User: The target is a MaoC-like protein from Veillonella: MRDLLALLTDEETLNLPTNCVITKAYFDTQGTDEIVFHGVEYKGNHISVCMSNTSGTLWVNLLQLTRPLQIRETPKVDDSLKRISFTKDEIIQFVEDVNDRNRIHREVPYIVPGLLILEYLWMHMINSNIKVGMSIRFLSPMLANDCVSIESQREGNVLVGALDDMILFKARLYDEHRTN

The starting design is a 66-residue minibinder: GRTPEEKLALLEATPDDEDDTRFIYLAQELTREHSPSRAERRRLLLIAAADAPREFLRQIRRVLAQ

A model of the two together, with the target as the first chain:
């Protein structure tokens, strides 16, 4: 899976701005035998990118920042049974593995990459063999050492990342491919 | 600033589609301002995020009417 996520930062094929944040992503298990870049679309400050390999298909919407993010300085811990957290070292390992050079993941307070959240949810938090895709929307940044509650809704078809009284991300799981 | 009724009108006018980001942000704002406890705010937000906008509107109206 991480080899598919690394295609987003392919500098030879994609020349995307580095001052972006991911607002939405969709992963589908239906892929291609060869690496395929299906297209890049620019609409205002939004950039949509779609690519595939043997691991699947990834669609990403990026928002190009016109000013620095306003973010919390310290992590928060949610008191729940199901939580996710990422250390600085886990974040650094991910951004090195996918060659993500965005400084927000490499400087205090270390914002968790959206695709790391997507990967973790797909690999560890889904509870069914029938799921073939997952979409995720990012509503607020997650920091290193945040302990984020994962709330399962709609019989496991929706996963919500909650921190205190804030929703950080929402994921939907699909039984049918949405690669059109 | 906007009144609770004006915020409710904005919520009702927000499209009920797959991209409910604006709905969730408005729901967060309204629950912070008017819900009595942290636990109740969390419960209401999870309803808003669970693709249940009519249920959220029903619940938040009860809070505002107390």
């Amino acid at each position: 899976m991480r080899d598919l996520l690394a295609l987003l930062t392919d500098e030879e094929t994609l020349n995307l701005p580095t001052n972006c944040v991911i607002t939405k992503a969709y992963f589908d298990t239906q892929g291609t035998d060869e690496i395929v870049f299906h297209g890049v679309e620019y609409k205002g400050n939004h950039i949509s990118v779609c690519m595939s390999n043997t691991s699947g298909t990834l669609w990403v919407n990026l928002l190009q920042l016109t000013r620095p993010l306003q973010i919390r300085e310290t992590p928060k811990v949610d008191d729940s049974l199901k939580r996710i957290s990422f250390t600085k070292d886990e974040i650094i390992q991910f951004v090195e593995d996918v060659n993500d050079r965005n400084r927000i993941h490499r400087e205090v307070p270390y914002i968790v990459p959206g695709l790391l959240i997507l990967e973790y949810l797909w690999m560890h938090m889904i509870n069914s063999n029938i799921k073939v895709g997952m979409s995720i929307r990012f509503l607020s940044p997650m920091l290193a050492n945040d302990c984020v509650s994962i709330e399962s809704q709609r019989e496991g078809n929706v996963l919500v990342g909650a921190l205190d009284d804030m929703i950080l991300f929402k994921a939907r799981l699909y039984d049918e491919h949405r690669t059109n | 600033g906007r009144t609770p009724e004006e915020k409710l009108a904005l919520l009702e006018a927000t499209p009920d589609d797959e991209d409910d980001t604006r709905f969730i942000y408005l729901a967060q704002e309204l629950t912070r301002e008017h819900s009595p406890s942290r636990a109740e705010r969390r419960r209401l937000l999870l309803i808003a995020a669970a693709d249940a906008p009519r249920e959220f509107l029903r619940q938040i109206r009860r809070v505002l009417a107390q």

Where does it sit?

Model: It lies across target strands and adjoining loops. The binder's acidic loop residues E18, D19, D20 and D51 face a basic patch including target R137, K170 and R172. Its second and third helices cover target L139, V160 and I167, while its arginines meet target D78, E151, D164 and D165. All structures and outcomes here are computed predictions, untested by experiment. Each variant makes replacements in the parent, the best binder so far.

User: Would R to V at position 42, L to I at position 45 and A to G at position 52 compromise the binder's hold?

Model: Yes, the predicted hold weakens, so the parent stays. In helix 3, valine cannot reproduce R42's salt bridges to target D78 and E151, a plausible cause. I45 keeps the same partners, and position 52 had little contact to lose.

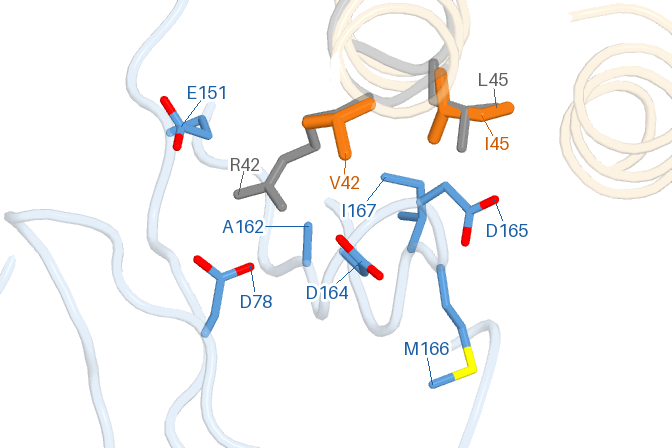
Replacements V42 and I45 near target D78, E151, D165 and I167, with old side chains gray, new ones orange and target residues blue. In every panel, a dashed line is a polar contact in that particular model; the text goes by what most predictions agree on, which may be fewer bonds.

User: How would you categorise L to R at position 46 with A to K at position 49?

Model: Strongly affinity-reducing, by prediction. The parent's L46 and A49 rest against target E151 and V160. Long, charged side chains may not fit there, though the variant has no reliable placement to inspect.

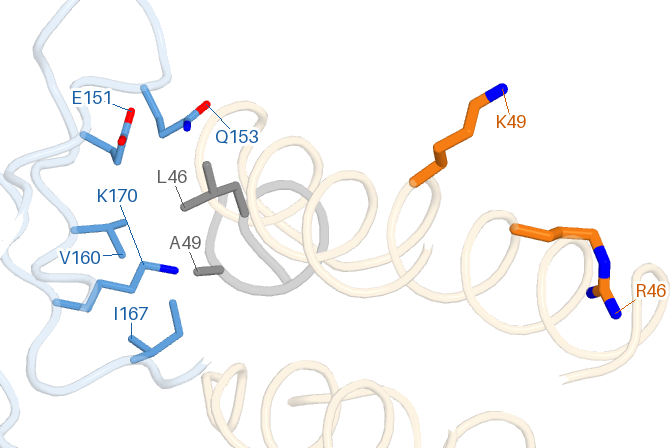
Replacements R46 and K49 laid onto the parent's pose, near target E151, V160 and K170.

User: Is R to K at position 38, L to N at position 46 and A to Y at position 52 a downgrade?

Model: Yes, a large predicted downgrade. K38 keeps the salt bridge to target D164, N46 hydrogen-bonds to target E151, and Y52 leans on target R154. These contacts do not explain the drop, though losing leucine's nonpolar surface may matter.

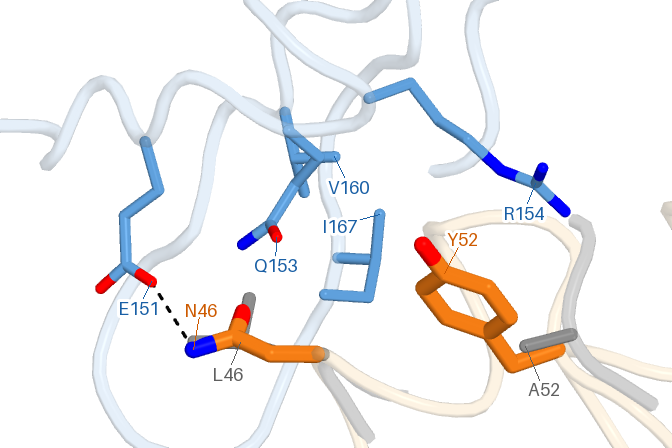
Replacements N46 and Y52 near target E151, Q153 and R154.

User: Does D to Y at position 20 with I to W at position 24 improve binding over the parent?

Model: No, predicted binding declines sharply, leaving no dependable pose. D20 pairs with target R137, K170 and R172, while I24 in helix 2 nestles against target L139 and I167. The aromatics remove a charge and may crowd both spots.

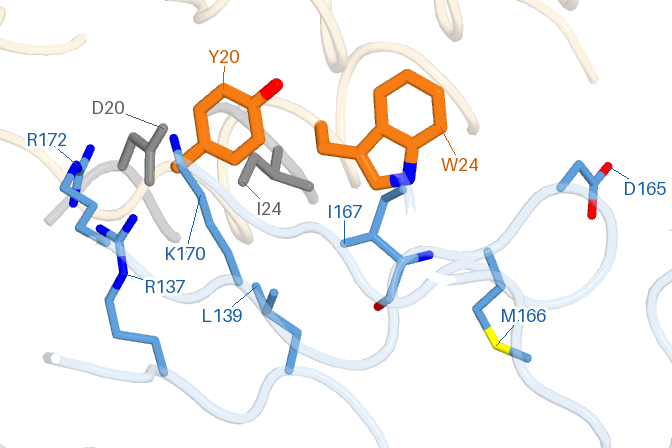
Replacements Y20 and W24 laid onto the parent's pose, near target R137, L139, I167 and R172.

User: Would E to Q at position 18 with A to L at position 49 loosen the hold?

Model: Yes, severely in the model, and the pose becomes uncertain. Glutamine lacks the charge that pairs E18 with target R178, and leucine may be too large beside target V160.

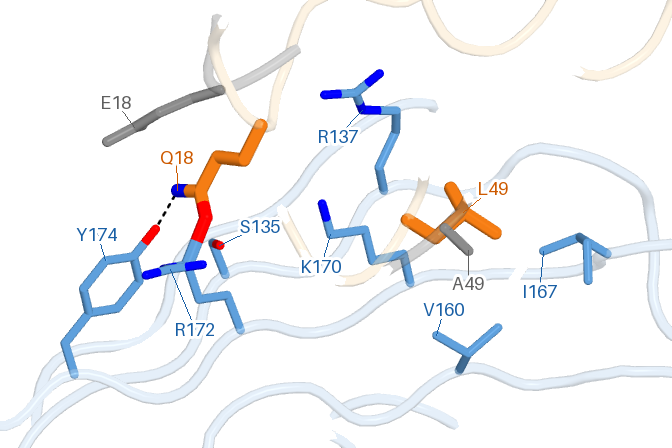
Replacements Q18 and L49 with target R137, V160 and R172.

User: Categorise R to P at position 41, L to F at position 46 and D to L at position 51.

Model: Predicted to be strongly affinity-reducing, with no trustworthy placement. The parent's R41 pairs with target D165, and its D51 with target K170 and R172. Both charges disappear, and proline may also distort helix 3.

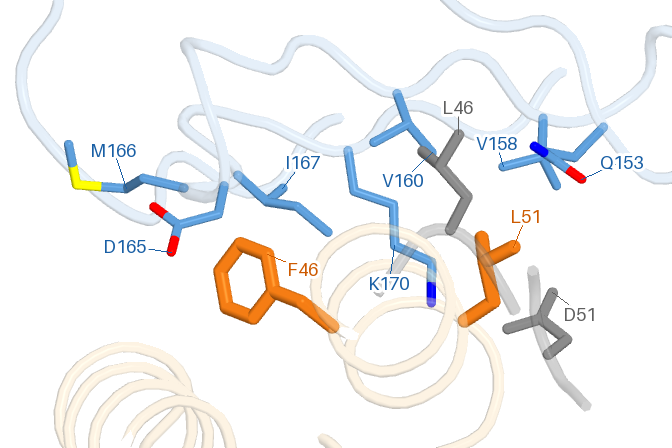
Replacements F46 and L51 with target Q153, V160 and K170.

User: Should I to E at position 24 with D to T at position 51 count as a downgrade?

Model: Yes, a large one is predicted, without a settled pose. Glutamate puts charge where isoleucine meets nonpolar target L139 and I167, while threonine cannot supply D51's salt bridges. Either could be responsible.

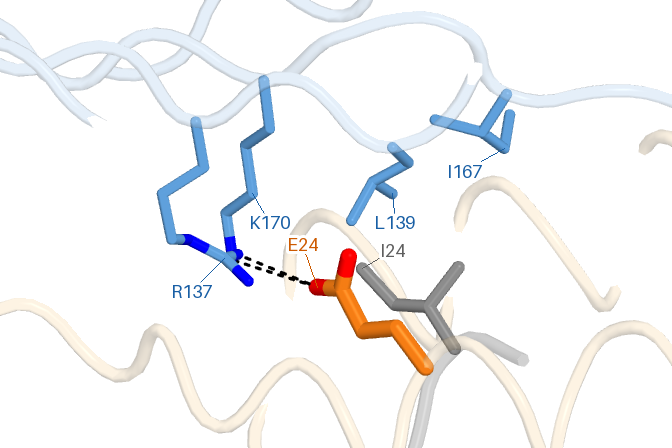
Replacement E24 with target L139, I167 and K170.

User: Is binding improved by S to V at position 35, L to V at position 45 and A to G at position 50?

Model: Yes, predicted binding improves greatly, and this variant becomes the parent. V35 makes no lasting contact, V45 still touches target D165 and I167, and G50 leaves target Q153 but keeps its backbone hydrogen bond to target R154. Binder Q28, R41 and R42 gain packing, so smaller side chains may allow closer seating, though no single replacement can be credited.

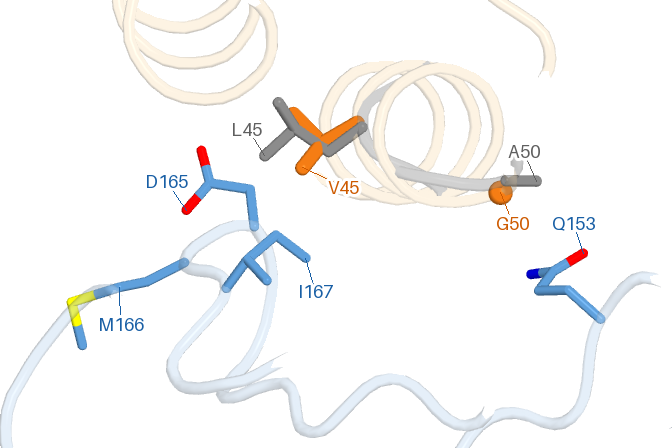
Replacements V45 and G50 near target Q153, D165 and I167.

User: Would Y to H at position 25, T to S at position 31 and R to S at position 32 compromise the hold?

Model: Yes, the modelled hold is far weaker and the placement unreliable. In helix 2, Y25 touches target L139 and hydrogen-bonds to its backbone, while R32 pairs with target D165. Changing these probably matters more than changing T31, which has no regular partner.

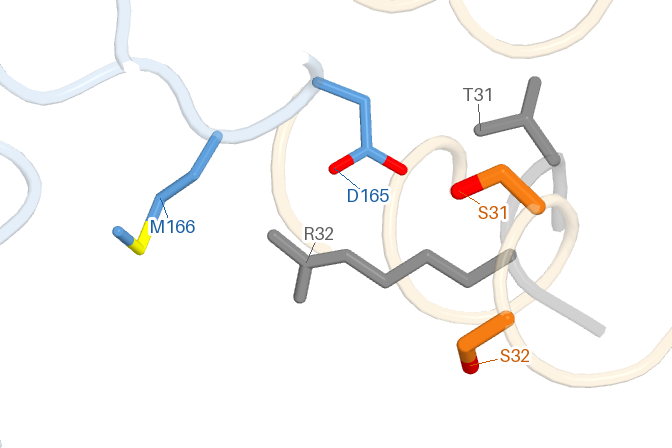
Replacements S31 and S32 laid onto the parent's pose, near target D165 and M166.

User: Categorise D to Q at position 20, R to K at position 42 and L to K at position 46.

Model: Strongly affinity-reducing in the prediction, with no clear pose. Glutamine removes the charge facing target K170 and R172. K42 stays positive but may not reproduce arginine's branching hydrogen bonds, and K46 replaces a nonpolar contact with target E151.

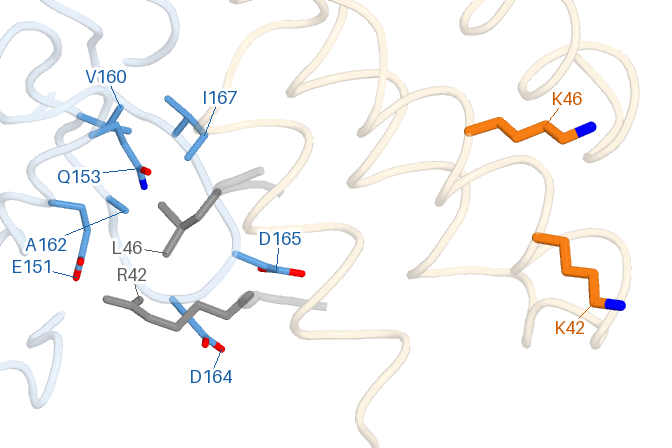
Replacements K42 and K46 laid onto the parent's pose, near target E151 and D164.

User: Is Y to I at position 25 with G to Q at position 50 a step down?

Model: Yes, a predicted downgrade. I25 only grazes target L139 and lacks tyrosine's hydrogen-bonding hydroxyl. Q50 reaches target Q153 but loses the backbone hydrogen bond to target R154, apparently a poor exchange.

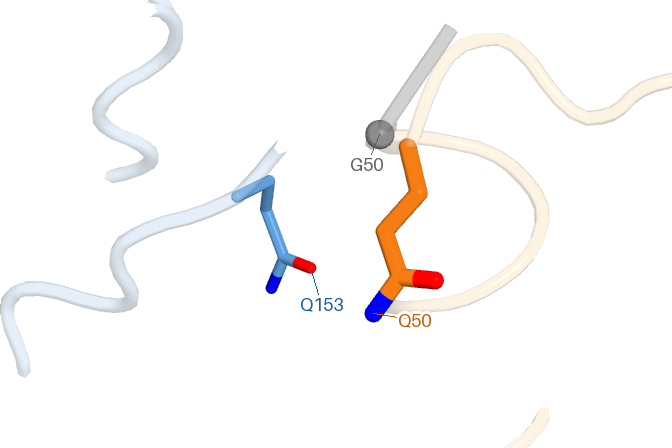
Replacement Q50 beside target Q153.

User: Compared with the parent, does E to F at position 18 with D to V at position 19 bind better?

Model: No, computed binding declines. The loop gives up salt bridges to target K24, R137 and R178. F18 lies against target R172 and V19's backbone bonds to target R137, which seemingly cannot compensate.

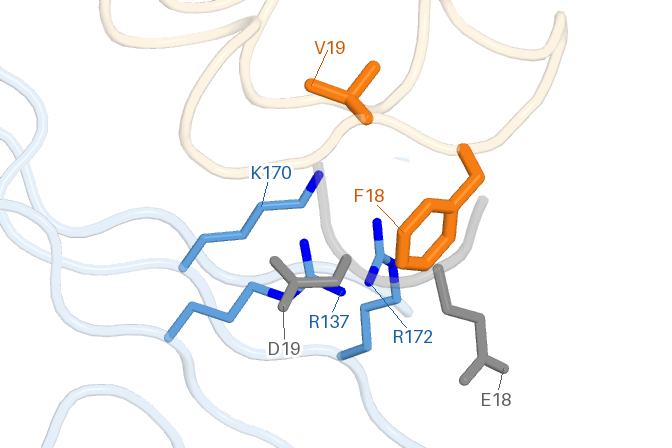
Replacements F18 and V19 near target R137 and R172, with the parent laid onto the new pose.

User: Would D to Q at position 20, I to E at position 24 and R to G at position 38 weaken the hold?

Model: Yes, a far weaker hold is expected. Salt bridges from binder positions 20 and 38 vanish. E24 pairs with target K170 instead of covering target L139 and I167, and binder T21 and Y25 also lose their contacts, suggesting that helix 2 sits less well.

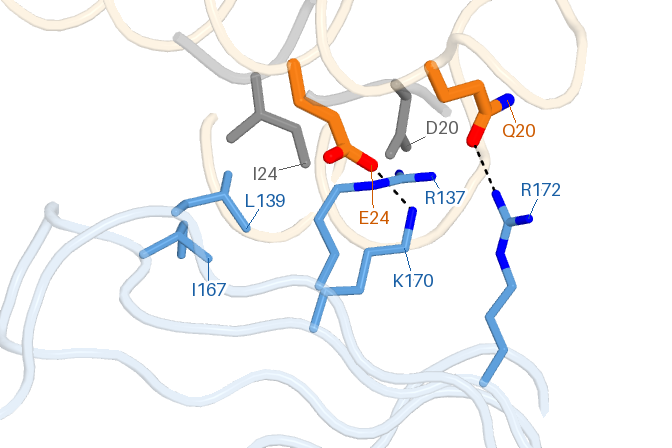
Replacements Q20 and E24 near target L139, K170 and R172.

User: Categorise D to W at position 20, R to Y at position 42 and D to Q at position 51.

Model: Strongly affinity-reducing, as modelled. The binder adopts a different pose, with W20 around target Y26 and R137, Y42 against target H38 and W59, and Q51 against target H46. The lost charges probably help set the parent's orientation.

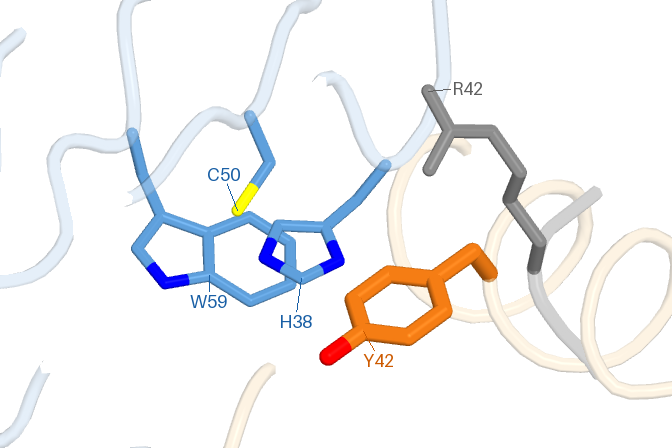
Replacement Y42 near target H38, C50 and W59, with the parent laid onto the new pose.

User: Does I to F at position 24 with D to N at position 51 amount to a downgrade?

Model: Yes, a large predicted one. N51 hydrogen-bonds to target K170 but forms no salt bridges. F24 keeps isoleucine's partners, yet binder Q28 loses contact with target I167, perhaps displaced by the ring.

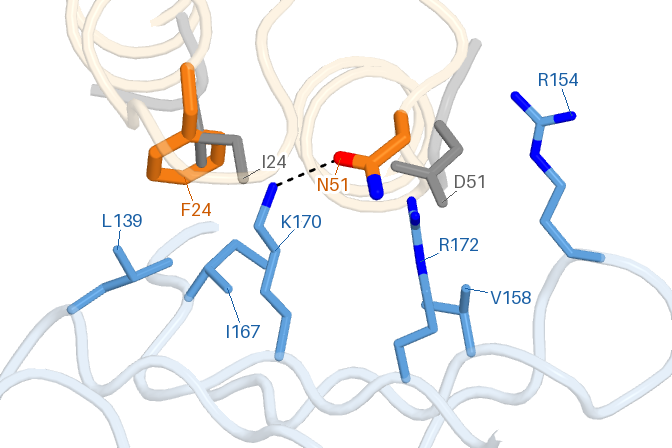
Replacements F24 and N51 near target L139, I167 and K170.

User: Does D to E at position 19 with L to F at position 46 improve binding?

Model: No, predicted binding falls steeply. Neither new residue keeps a stable contact, and binder R32 and R42 lose salt bridges to target D165 and E151, respectively. Preserving charge or hydrophobicity seems insufficient when shape changes.

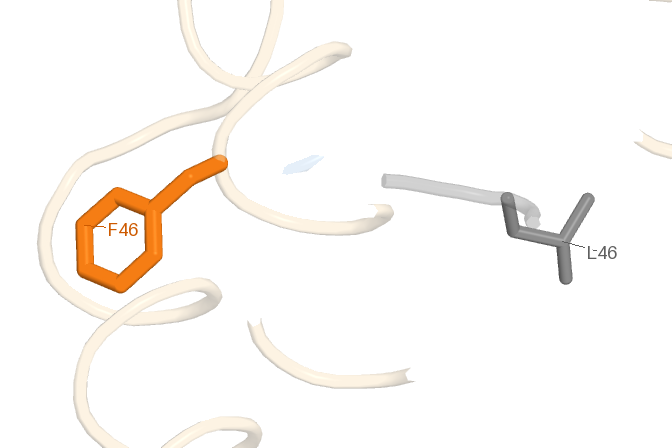
Replacement F46, with the parent laid onto the new pose and no target residue close enough to draw.

User: Would D to Q at position 19, R to A at position 41 and A to W at position 49 compromise the hold?

Model: Yes, greatly by prediction, and no convincing pose emerges. The charges facing target K24, R137 and D165 are removed, and tryptophan probably overfills alanine's space against target V160 and I167.

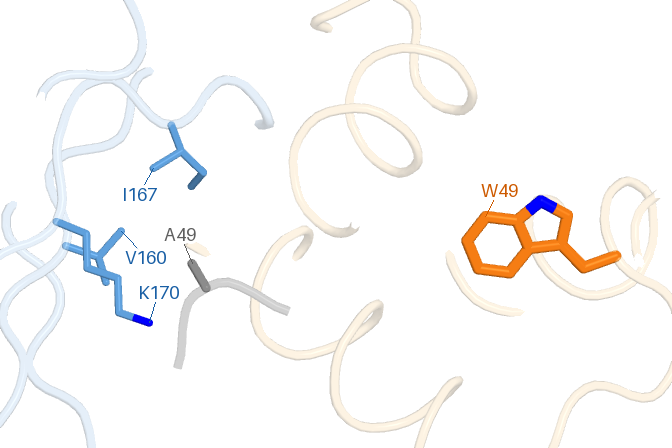
Replacement W49 laid onto the parent's pose, near target V160, I167 and K170.

User: Is K to Y at position 7 with S to D at position 37 a downgrade?

Model: No, a predicted upgrade, and both replacements are kept. Neither position 7 in helix 1 nor position 37 in a loop steadily touches the target, before or after, and binder T21 loses contact with target L139. The contacts do not explain this gain.

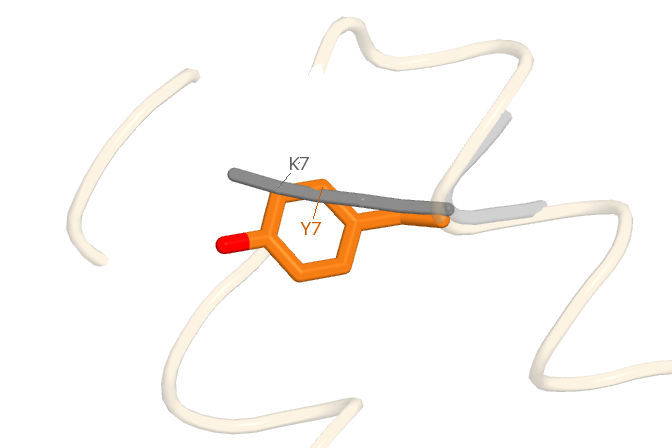
Replacement Y7, with no target residue close enough to draw.

User: Which design is best overall?

Model: The one carrying Y7, V35, D37, V45 and G50, predicted to be far better than the start, with a confidently modelled interface: GRTPEEYLALLEATPDDEDDTRFIYLAQELTREHVPDRAERRRLVLIAAGDAPREFLRQIRRVLAQ

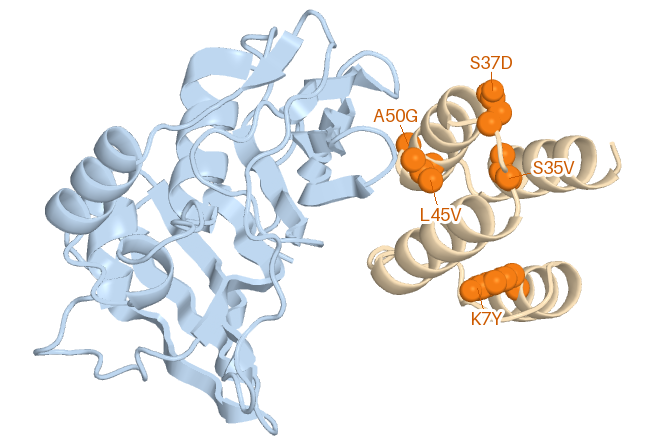
The final complex, with the target pale blue, the binder pale orange and side chains differing from the start as orange spheres.

User: What does this target want from a binder?

Model: The predictions favor a close-fitting nonpolar centre between complementary charged patches, although replacements come in groups, so each position's role is inferred. On one side, acidic binder residues at 18, 19, 20 and 51 meet target R137, K170, R172 and R178. On the other, binder arginines at 38, 41 and 42 meet target D78, E151, D164 and D165.

Between them, the favored binder has I24 and Y25 against target L139, Q28 bonded to the backbone of target I167, leucine at 46, and compact residues at 45, 49 and 50. The predictions disfavor variants that strip the paired charges, put charge or an aromatic ring at 24, replace Y25 or L46, or add bulk at 49 or 50.